# Reshaping a minibinder against a halobacterial HSP20 chaperone

The target was an HSP20 type chaperone from Halobacteria, a member of the small heat shock protein family.

Target sequence, possibly a single domain: MSALRDALRDLSDDVFFDLLESEDAYLLVLDVPGVTLESLDVAVEEGRLVVNAEREKDRPGDYRYVEENRPVFVDISLPLPDDASADAPSAEVDRGVLEINIPRRTTETTIDVTAPDRERSNDDVDAEPR

The site spanned several strands and neighbouring loops, where acidic side chains surrounded a few hydrophobic ones. Facing it was a helical minibinder of 78 residues.

Starting binder: PPEWERKLAARIRESERALERYAGILSPHSYKWGQRILEVLKERFAEGEEFESEQALFSMAKHFEKYLEKALERAAQQ

Co-folded model of the target and the binder:
């Protein structure tokens, strides 16, 4: 959690963002004007959330740049929160707003360990526990 | 050709060689986006000074270099 917040704050001069949380997920909201679903990748690599995108920039044919300061590419790499689920994050982009849902670990599935005297289970080699 | 064009062309060629040098280490996503950045930079460079600013082209070249550095740092963390 704090590593993600620190990394996002280091981005704040370059990228506007909101970070929200619920019991089940974090929601990261990023302003990405000119980015569409076709020009966007969101992936998890080595415990990091990696966002790569290409901004669509129109230049009418009879204009030339005097100043070009909006970057064509977005590349953001953020540490996942410590309690991020093994489930993959999901992402949506709409009208230049990227929302990334990062599932949180809720309750781990616990395998109940039964008593060691389960000789009948060995007799039914292909039988599943009840 | 102007000196800046020659310097930029050389810088682009060096960036292409660097991407291919590290292709076996980079993740597929990192390699794909590295290729795309260079493709766009080369397309804009070919349009020339009529439509592109020298500053913006060098800024995109620098962006690729930082992109590759960060991608390699991620790969090295394993």
């Amino acid at each position: 959690m704090s590593a993600l917040r620190d990394a996002l704050r280091d981005l704040s001069d370059d990228v506007f963002f909101d970070l929200l949380e619920s019991e089940d997920a974090y929601l990261l909201v990023l302003d990405v004007p000119g980015v569409t679903l076709e020009s966007l990748d969101v992936a998890v690599e080595e415990g990091r959330l990696v966002v790569n995108a290409e901004r669509e920039k129109d230049r009418p044919g009879d204009y030339r740049y005097v100043e070009e300061n909006r970057p064509v590419f977005v590349d953001i790499s953020l540490p996942l929160p410590d309690d991020a689920s093994a489930d993959a994050p999901s992402a949506e982009v709409d009208r230049g707003v990227l929302e990334i849902n990062i599932p949180r670990r809720t309750t781990e599935t616990t395998i109940d360990v039964t008593a060691p005297d389960r000789e009948r289970s060995n007799d039914d080699v292909d039988a599943e526990p009840r | 050709p102007p000196e800046w064009e020659r310097k930029l062309a050389a810088r682009i060629r060096e960036s292409e060689r660097a991407l291919e040098r590290y292709a076996g280490i980079l993740s597929p996503h990192s390699y794909k986006w590295g290729q795309r950045i260079l493709e766009v930079l080369k397309e804009r460079f070919a349009e020339g000074e009529e439509f592109e600013s020298e500053q913006a082209l060098f800024s995109m070249a620098k962006h690729f270099e930082k992109y590759l550095e960060k991608a390699l740092e991620r790969a090295a963390q394993q």

At first, the binder's second and third helices enclosed target Phe73 and formed salt bridges with target Asp41, Glu45, Glu54, Glu68 and Asp75. All structures and binding outcomes here were computed, and none was measured. Each mutant was compared with the parent sequence, meaning the best design up to that point.

## R74G

Binder Arg74 formed a salt bridge with target Glu45 and lay against Arg48 and Val50. Once R74G was introduced, the predicted interaction persisted almost unaltered. Glycine kept none of these contacts, and the bridge from binder Lys70 to target Asp75 also disappeared, suggesting that neither bridge was essential. New contacts from binder His29 may have compensated. The parent sequence was retained.

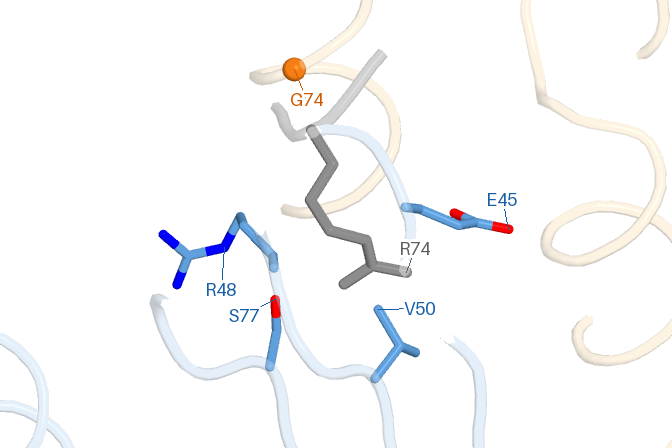
R74G beside target Glu45, Arg48, Val50 and Ser77, with the old side chain gray, the new one orange and target residues blue. The close-ups each come from a single predicted structure, whose polar contacts are dashed; the discussion ignores those that don't recur across predictions.

## S30T + I37A + A56I

Binder Ser30 grazed target Glu45, Ile37 met target Phe73, and Ala56 met target Glu68. For these replacements, the model expected binding to fall. Ile56 additionally reached target Tyr65, but binder Trp33 lost target Asp41 and Phe73, and binder Arg36 lost its bridge to target Glu54. Shrinking Ile37 may have unsettled its neighbours, although that change was not isolated.

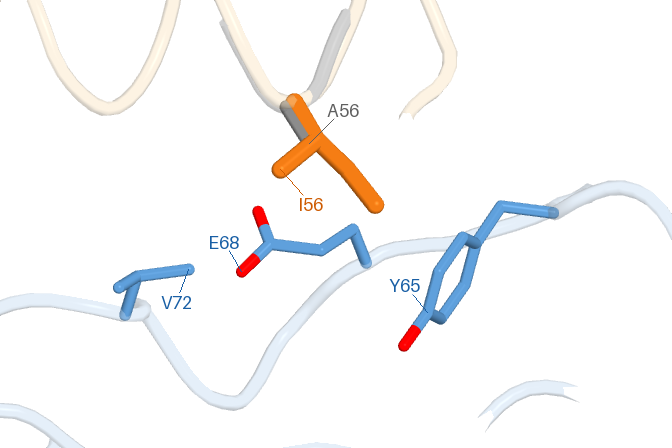
A56I near target Tyr65, Glu68 and Val72, with the old binder laid onto the new pose.

## K70I

Lys70, in the binder's third helix, paired with target Asp75. The K70I change increased predicted affinity. Ile70 only brushed target Ser77, but binder Trp33 gained a hydrogen bond to Asp75, and binder His29 gained one to target Asn52. The benefit was probably indirect, perhaps from freeing Asp75 for another partner. This mutant became the parent sequence.

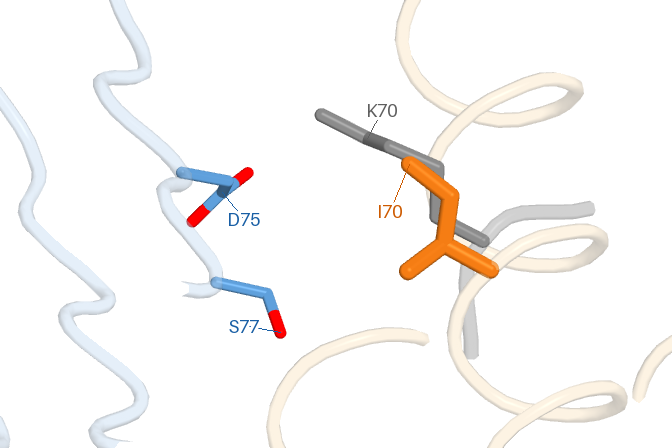
K70I with target Asp75 and Ser77.

## M60I + Q78A

Binder Met60 rested on target Val72 and Phe73, and the terminal Gln78 on target Glu46. Once both were replaced, the modelled interaction weakened. Ile60 reached only Val72, Ala78 hardly met Glu46, and binder Glu47 lost a bridge to target Arg59. The shorter side chains may have covered too little surface.

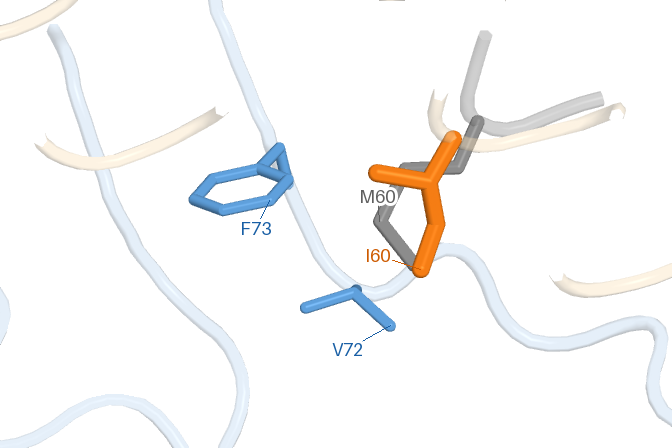
M60I with target Val72 and Phe73.

## W33Q + V40R + I70S

Binder Trp33 covered target Asn52, Ala53, Glu54 and Phe73 while bonding to Asp75. Binder Val40 also touched Phe73, and Ile70 skimmed target Ser77. For this mutant, binding was expected to fall sharply. The binder could not be placed reliably, leaving its new contacts unknown. Polar replacements plausibly stripped Phe73 of its hydrophobic surroundings.

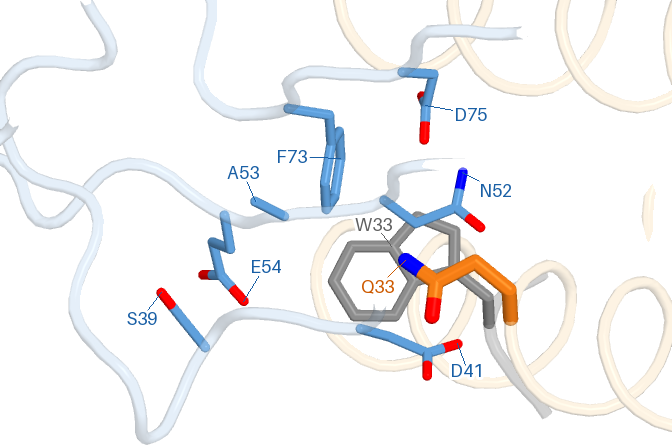
W33Q with target residues including Asn52, Glu54, Phe73 and Asp75.

## W33H + E52Y

Binder Trp33 spanned the target strands around Phe73, while Glu52, in the binder's loop, paired with target Arg59 but sat near the negative Glu68. Together, the replacements increased predicted affinity, and both were carried forward.

His33 kept target Asn52, Phe73 and the hydrogen bond to Asp75. Tyr52 lay against target Arg59 and Tyr65, and binder Ser53 gained hydrogen bonds to the backbone of target Tyr65 and Val66. Removing charge repulsion may have let the two loops settle together, though neither replacement was tested alone.

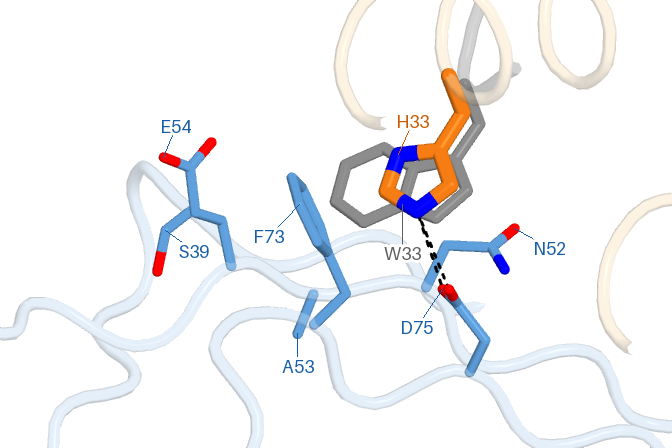
W33H with target residues including Asn52, Phe73 and Asp75.

## A56Y + R74K

Binder Ala56 lightly touched target Tyr65 and Glu68, and Arg74 engaged target Glu45, Arg48 and Val50. With both replacements introduced, the predicted interaction weakened. Lys74 preserved arginine's contacts, and Tyr56 bonded to the backbone of target Val72, but binder Glu49 and Ser53 lost their hydrogen bonds to the target loop. The bulky tyrosine may have wedged the loops apart.

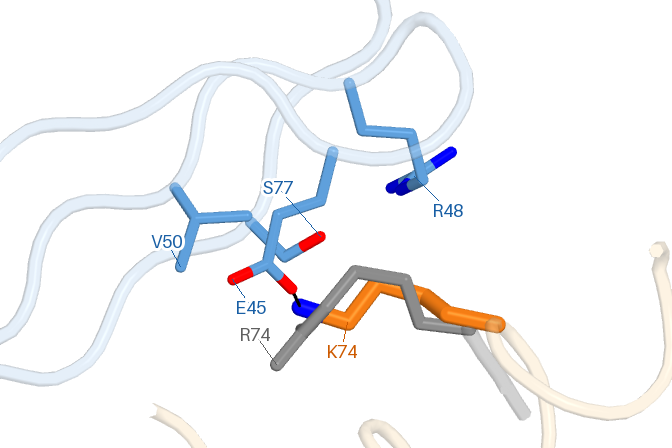
R74K with target Glu45, Arg48, Val50 and Ser77.

## S30A + R36M + Q78D

Binder Arg36 bridged to target Glu54 and leaned on Phe73, while binder Ser30 grazed target Glu45 and Gln78 met target Glu46. Here the model expected binding to fall steeply. Met36 kept only Phe73, and the other two made no lasting contact. Losing a salt bridge while adding negative charge near an acidic surface was the likely cost.

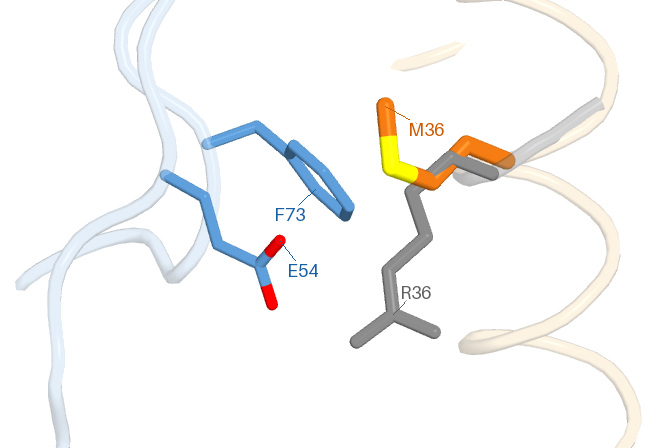
R36M with target Glu54 and Phe73.

## E47D

Glu47, in the binder's second helix, made marginal contact with target Arg59. The E47D change left predicted affinity about the same. The shorter aspartate found no steady partner, suggesting that this contact mattered little. It was not adopted.

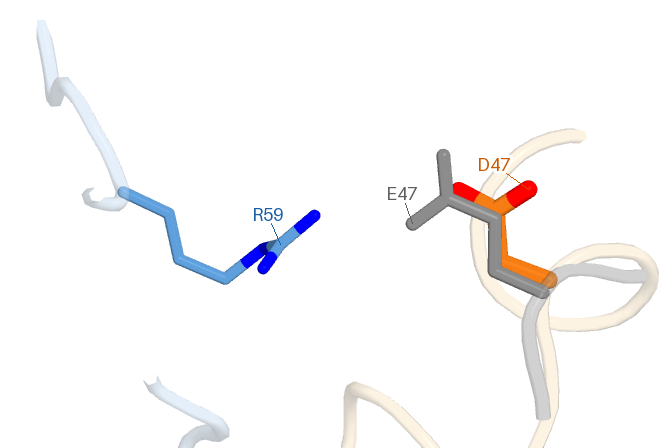
E47D with target Arg59.

## I37L + R44V + H63L

Binder Ile37 and His63 touched target Phe73, His63 also bonded to target Asp75, and Arg44 paired with target Glu68 near Lys57. Once all three were replaced, the modelled interaction weakened greatly. No dependable arrangement of the complex emerged. Valine and leucine cannot supply those polar side-chain bonds, which offered a possible explanation.

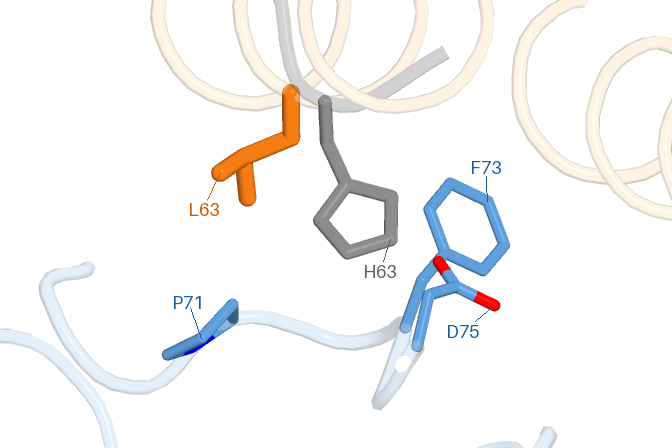
H63L with target Pro71, Phe73 and Asp75.

## R36Y + R44H + F51M

Binder Arg36 and Arg44 paired with target Glu54 and Glu68, respectively, while binder Phe51 lay on target Arg59 and shared a backbone hydrogen bond with Tyr65. For this combination, binding was expected to drop sharply. Tyr36 offered Glu54 a hydrogen bond instead, His44 had no steady partner, and Met51 scarcely reached the target. Losing both bridges and loosening the loop probably added up.

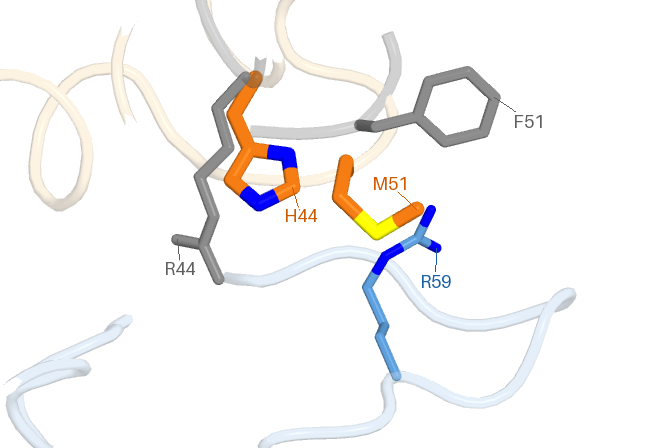
F51M and R44H near target Arg59, with the old binder laid onto the new pose.

## R36W + Q55R + I70V

Binder Gln55 touched target Glu67 and hydrogen-bonded to Asn69 and the Glu68 backbone. Binder Arg36 paired with target Glu54, and Ile70 skimmed target Ser77. The three changes decreased predicted affinity. Arg55 traded its hydrogen bonds for a bridge to Glu67, Trp36 held Glu54 through a hydrogen bond, and Val70 remained peripheral. The new charge pair apparently did not repay the losses.

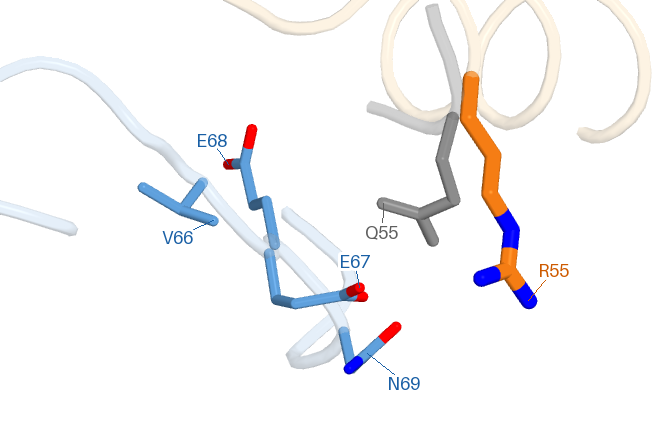
Q55R with target Val66, Glu67, Glu68 and Asn69.

## S53I + H63Y

Binder Ser53 bonded to the backbone of target Tyr65 and Val66, and His63 engaged target Phe73 and Asp75. Once these replacements were made, the predicted interaction became far weaker. The binder's position was too uncertain to assign contacts. Both new side chains were larger and may have crowded closely fitted polar sites.

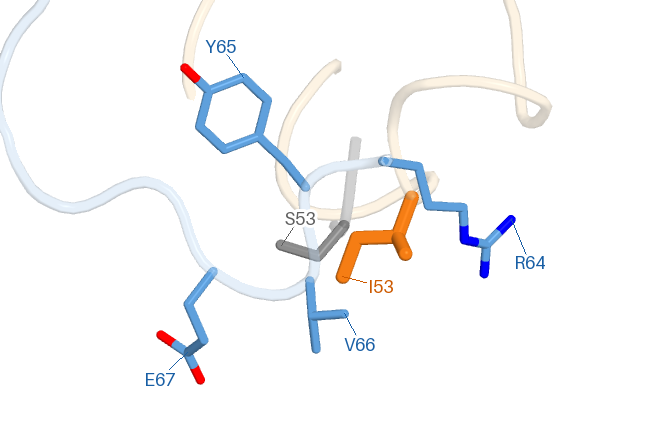
S53I with target Arg64, Tyr65, Val66 and Glu67.

## H33F + E47Q + Y52H

Binder His33 bonded to target Asp75, Glu47 grazed target Arg59, and Tyr52 rested on target Arg59 and Tyr65. The model expected a large fall in binding. Phe33 still met target Asn52 and Phe73, but its ring could not donate the hydrogen bond. Gln47 and His52 made little contact, and binder Glu49, Phe51 and Ser53 lost backbone bonds. The damage seemed to involve both the target's strands and its loop.

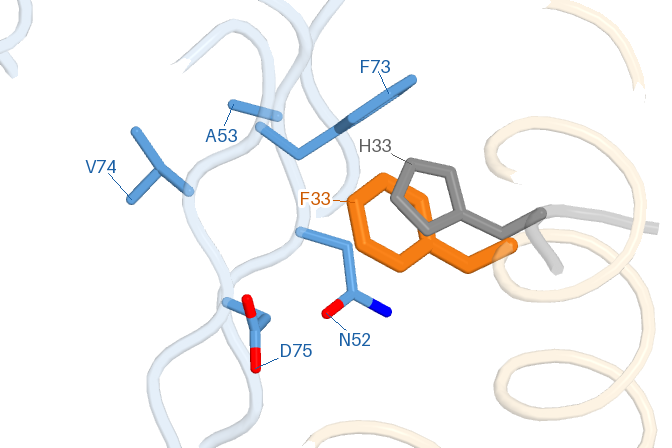
H33F with target Asn52, Ala53, Phe73, Val74 and Asp75.

## E50T + R74K

Binder Glu50 brushed target Arg64, while Arg74 engaged target Glu45, Arg48 and Val50. This pair of changes decreased computed affinity. Thr50 stayed marginal, and Lys74 this time lost the salt bridge. Because glycine had been tolerated at position 74 in an earlier parent sequence, these contacts did not fully explain the decline.

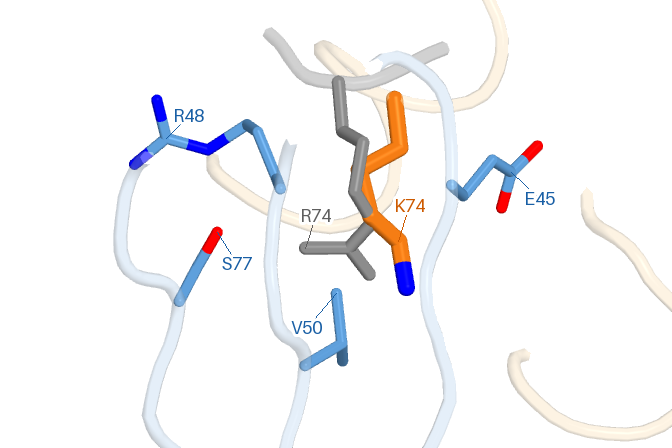
R74K beside target Glu45, Arg48, Val50 and Ser77.

## F51H + Q55E

Binder Phe51 held target Arg59 and Tyr65, and Gln55 engaged target Glu67, Glu68 and Asn69. With both replaced, the modelled interaction weakened greatly. His51 retained phenylalanine's contacts, whereas Glu55 kept none of glutamine's. Repulsion from the target's two glutamates was a likely cause, although a cost from His51 could not be excluded.

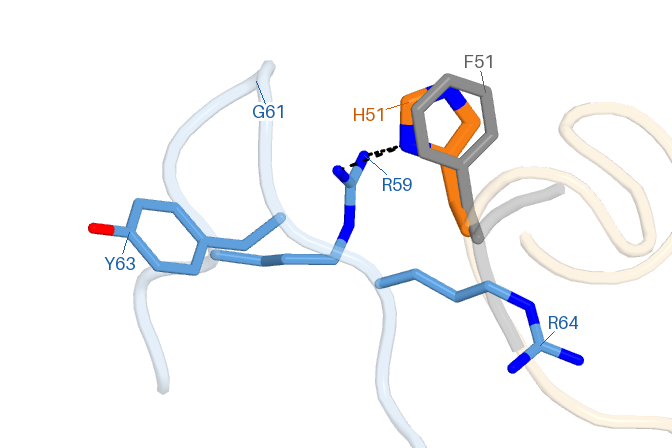
F51H with target Arg59, Gly61, Tyr63 and Arg64.

## A56T + M60L

In the binder's third helix, Ala56 skimmed target Tyr65 and Glu68, and Met60 touched target Val72. For these replacements, the model expected binding to hold roughly steady. Thr56 settled against Glu68, and Leu60 met target Phe73 instead of Val72, apparently exchanging one hydrophobic contact for a comparable one. The parent sequence stayed unchanged.

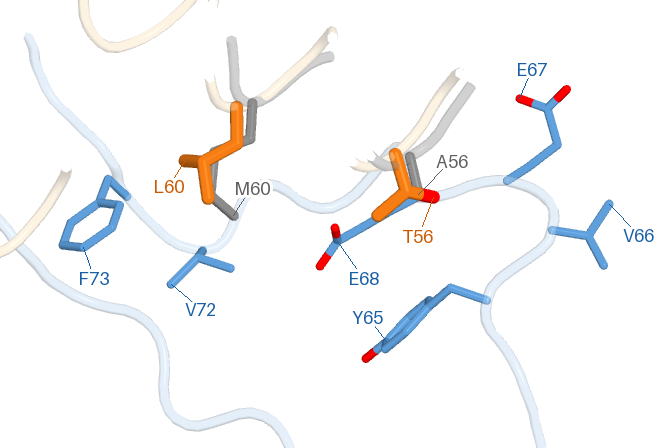
A56T and M60L with target residues including Tyr65, Glu68, Val72 and Phe73.

## H29R + K32R + Q78M

Binder His29 hydrogen-bonded to target Asp41 and Asn52, Lys32 had no steady partner, and Gln78 touched target Glu46. These changes increased predicted affinity, and all three entered the parent sequence.

Arg29 bridged to both target Asp41 and Glu45, lay across Ala43 and kept the bond to Asn52. Arg32 remained unengaged, and Met78 still met Glu46. A long, positive side chain reaching two carboxylates was the most plausible explanation, but no mutant isolated it.

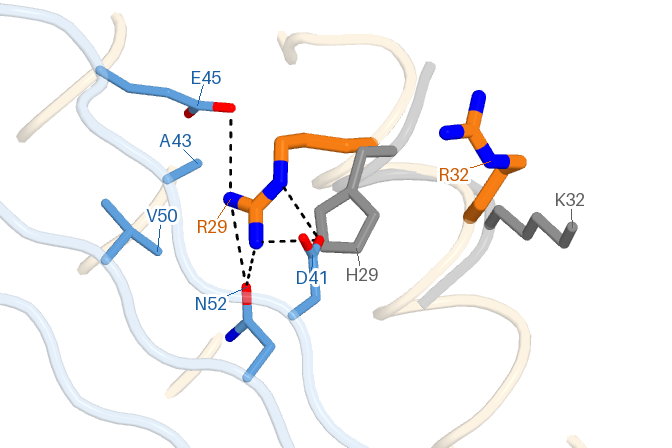
H29R and K32R with target Asp41, Ala43, Glu45, Val50 and Asn52.

## Y52H + I70R

Binder Tyr52 rested on target Tyr65, and Ile70 grazed target Ser77. Once both replacements were introduced, the predicted interaction weakened. His52 still touched Tyr65, but binder Glu49 and Ser53 lost their hydrogen bonds to the target loop, and Arg70 hardly reached target Asp75. Both mutants carrying His52 lost loop bonds, suggesting that tyrosine helped position this segment.

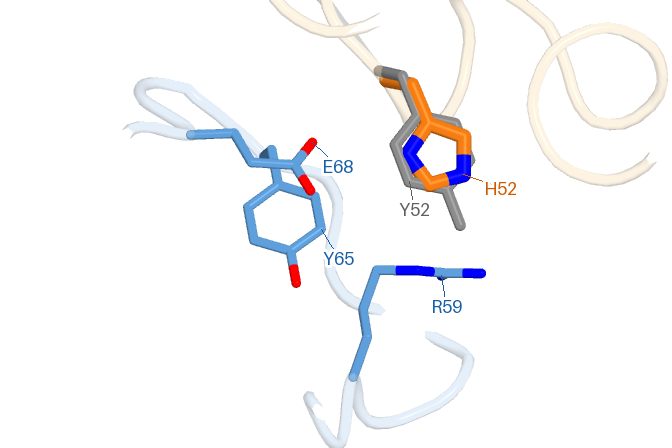
Y52H with target Arg59, Tyr65 and Glu68.

## The resulting design

The best design carried H29R + K32R + W33H + E52Y + K70I + Q78M. It was predicted to bind far better than the starting binder, and its interface was modelled with confidence.

Final binder: PPEWERKLAARIRESERALERYAGILSPRSYRHGQRILEVLKERFAEGEEFYSEQALFSMAKHFEKYLEIALERAAQM

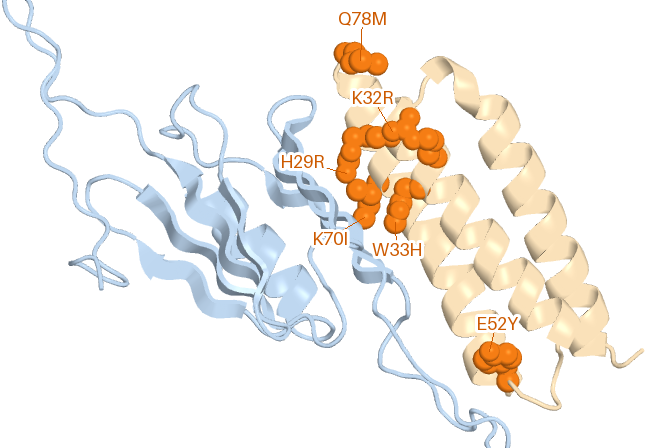
The whole final complex, with the target pale blue, the binder pale orange and side chains that differ from the start as orange spheres.

## What this target wants from a binder

The predictions favored hydrophobic cover for target Phe73 and Val72, supplied by binder Ile37, Val40 and methionine or leucine at position 60. Beside this patch, binder His33 and His63 each combined ring contact with Phe73 and a hydrogen bond to target Asp75. Around it, arginines at binder positions 29, 36 and 44 matched target Asp41, Glu45, Glu54 and Glu68. Not every salt bridge helped, since isoleucine outperformed lysine at binder position 70.

Along the target loop from Arg64 to Asn69, the favored designs relied on hydrogen bonds, many involving the backbone. They had aromatic residues at binder positions 51 and 52, a small serine at 53, a neutral glutamine at 55 and a small residue at 56.

The predictions argued against acidic residues at binder positions 52, 55 and 78, bulk at 53 and 56, and replacing binder Arg36, Arg44 or His63. Most of these preferences came from combined replacements, so the evidence was firmer for each region than for any single position.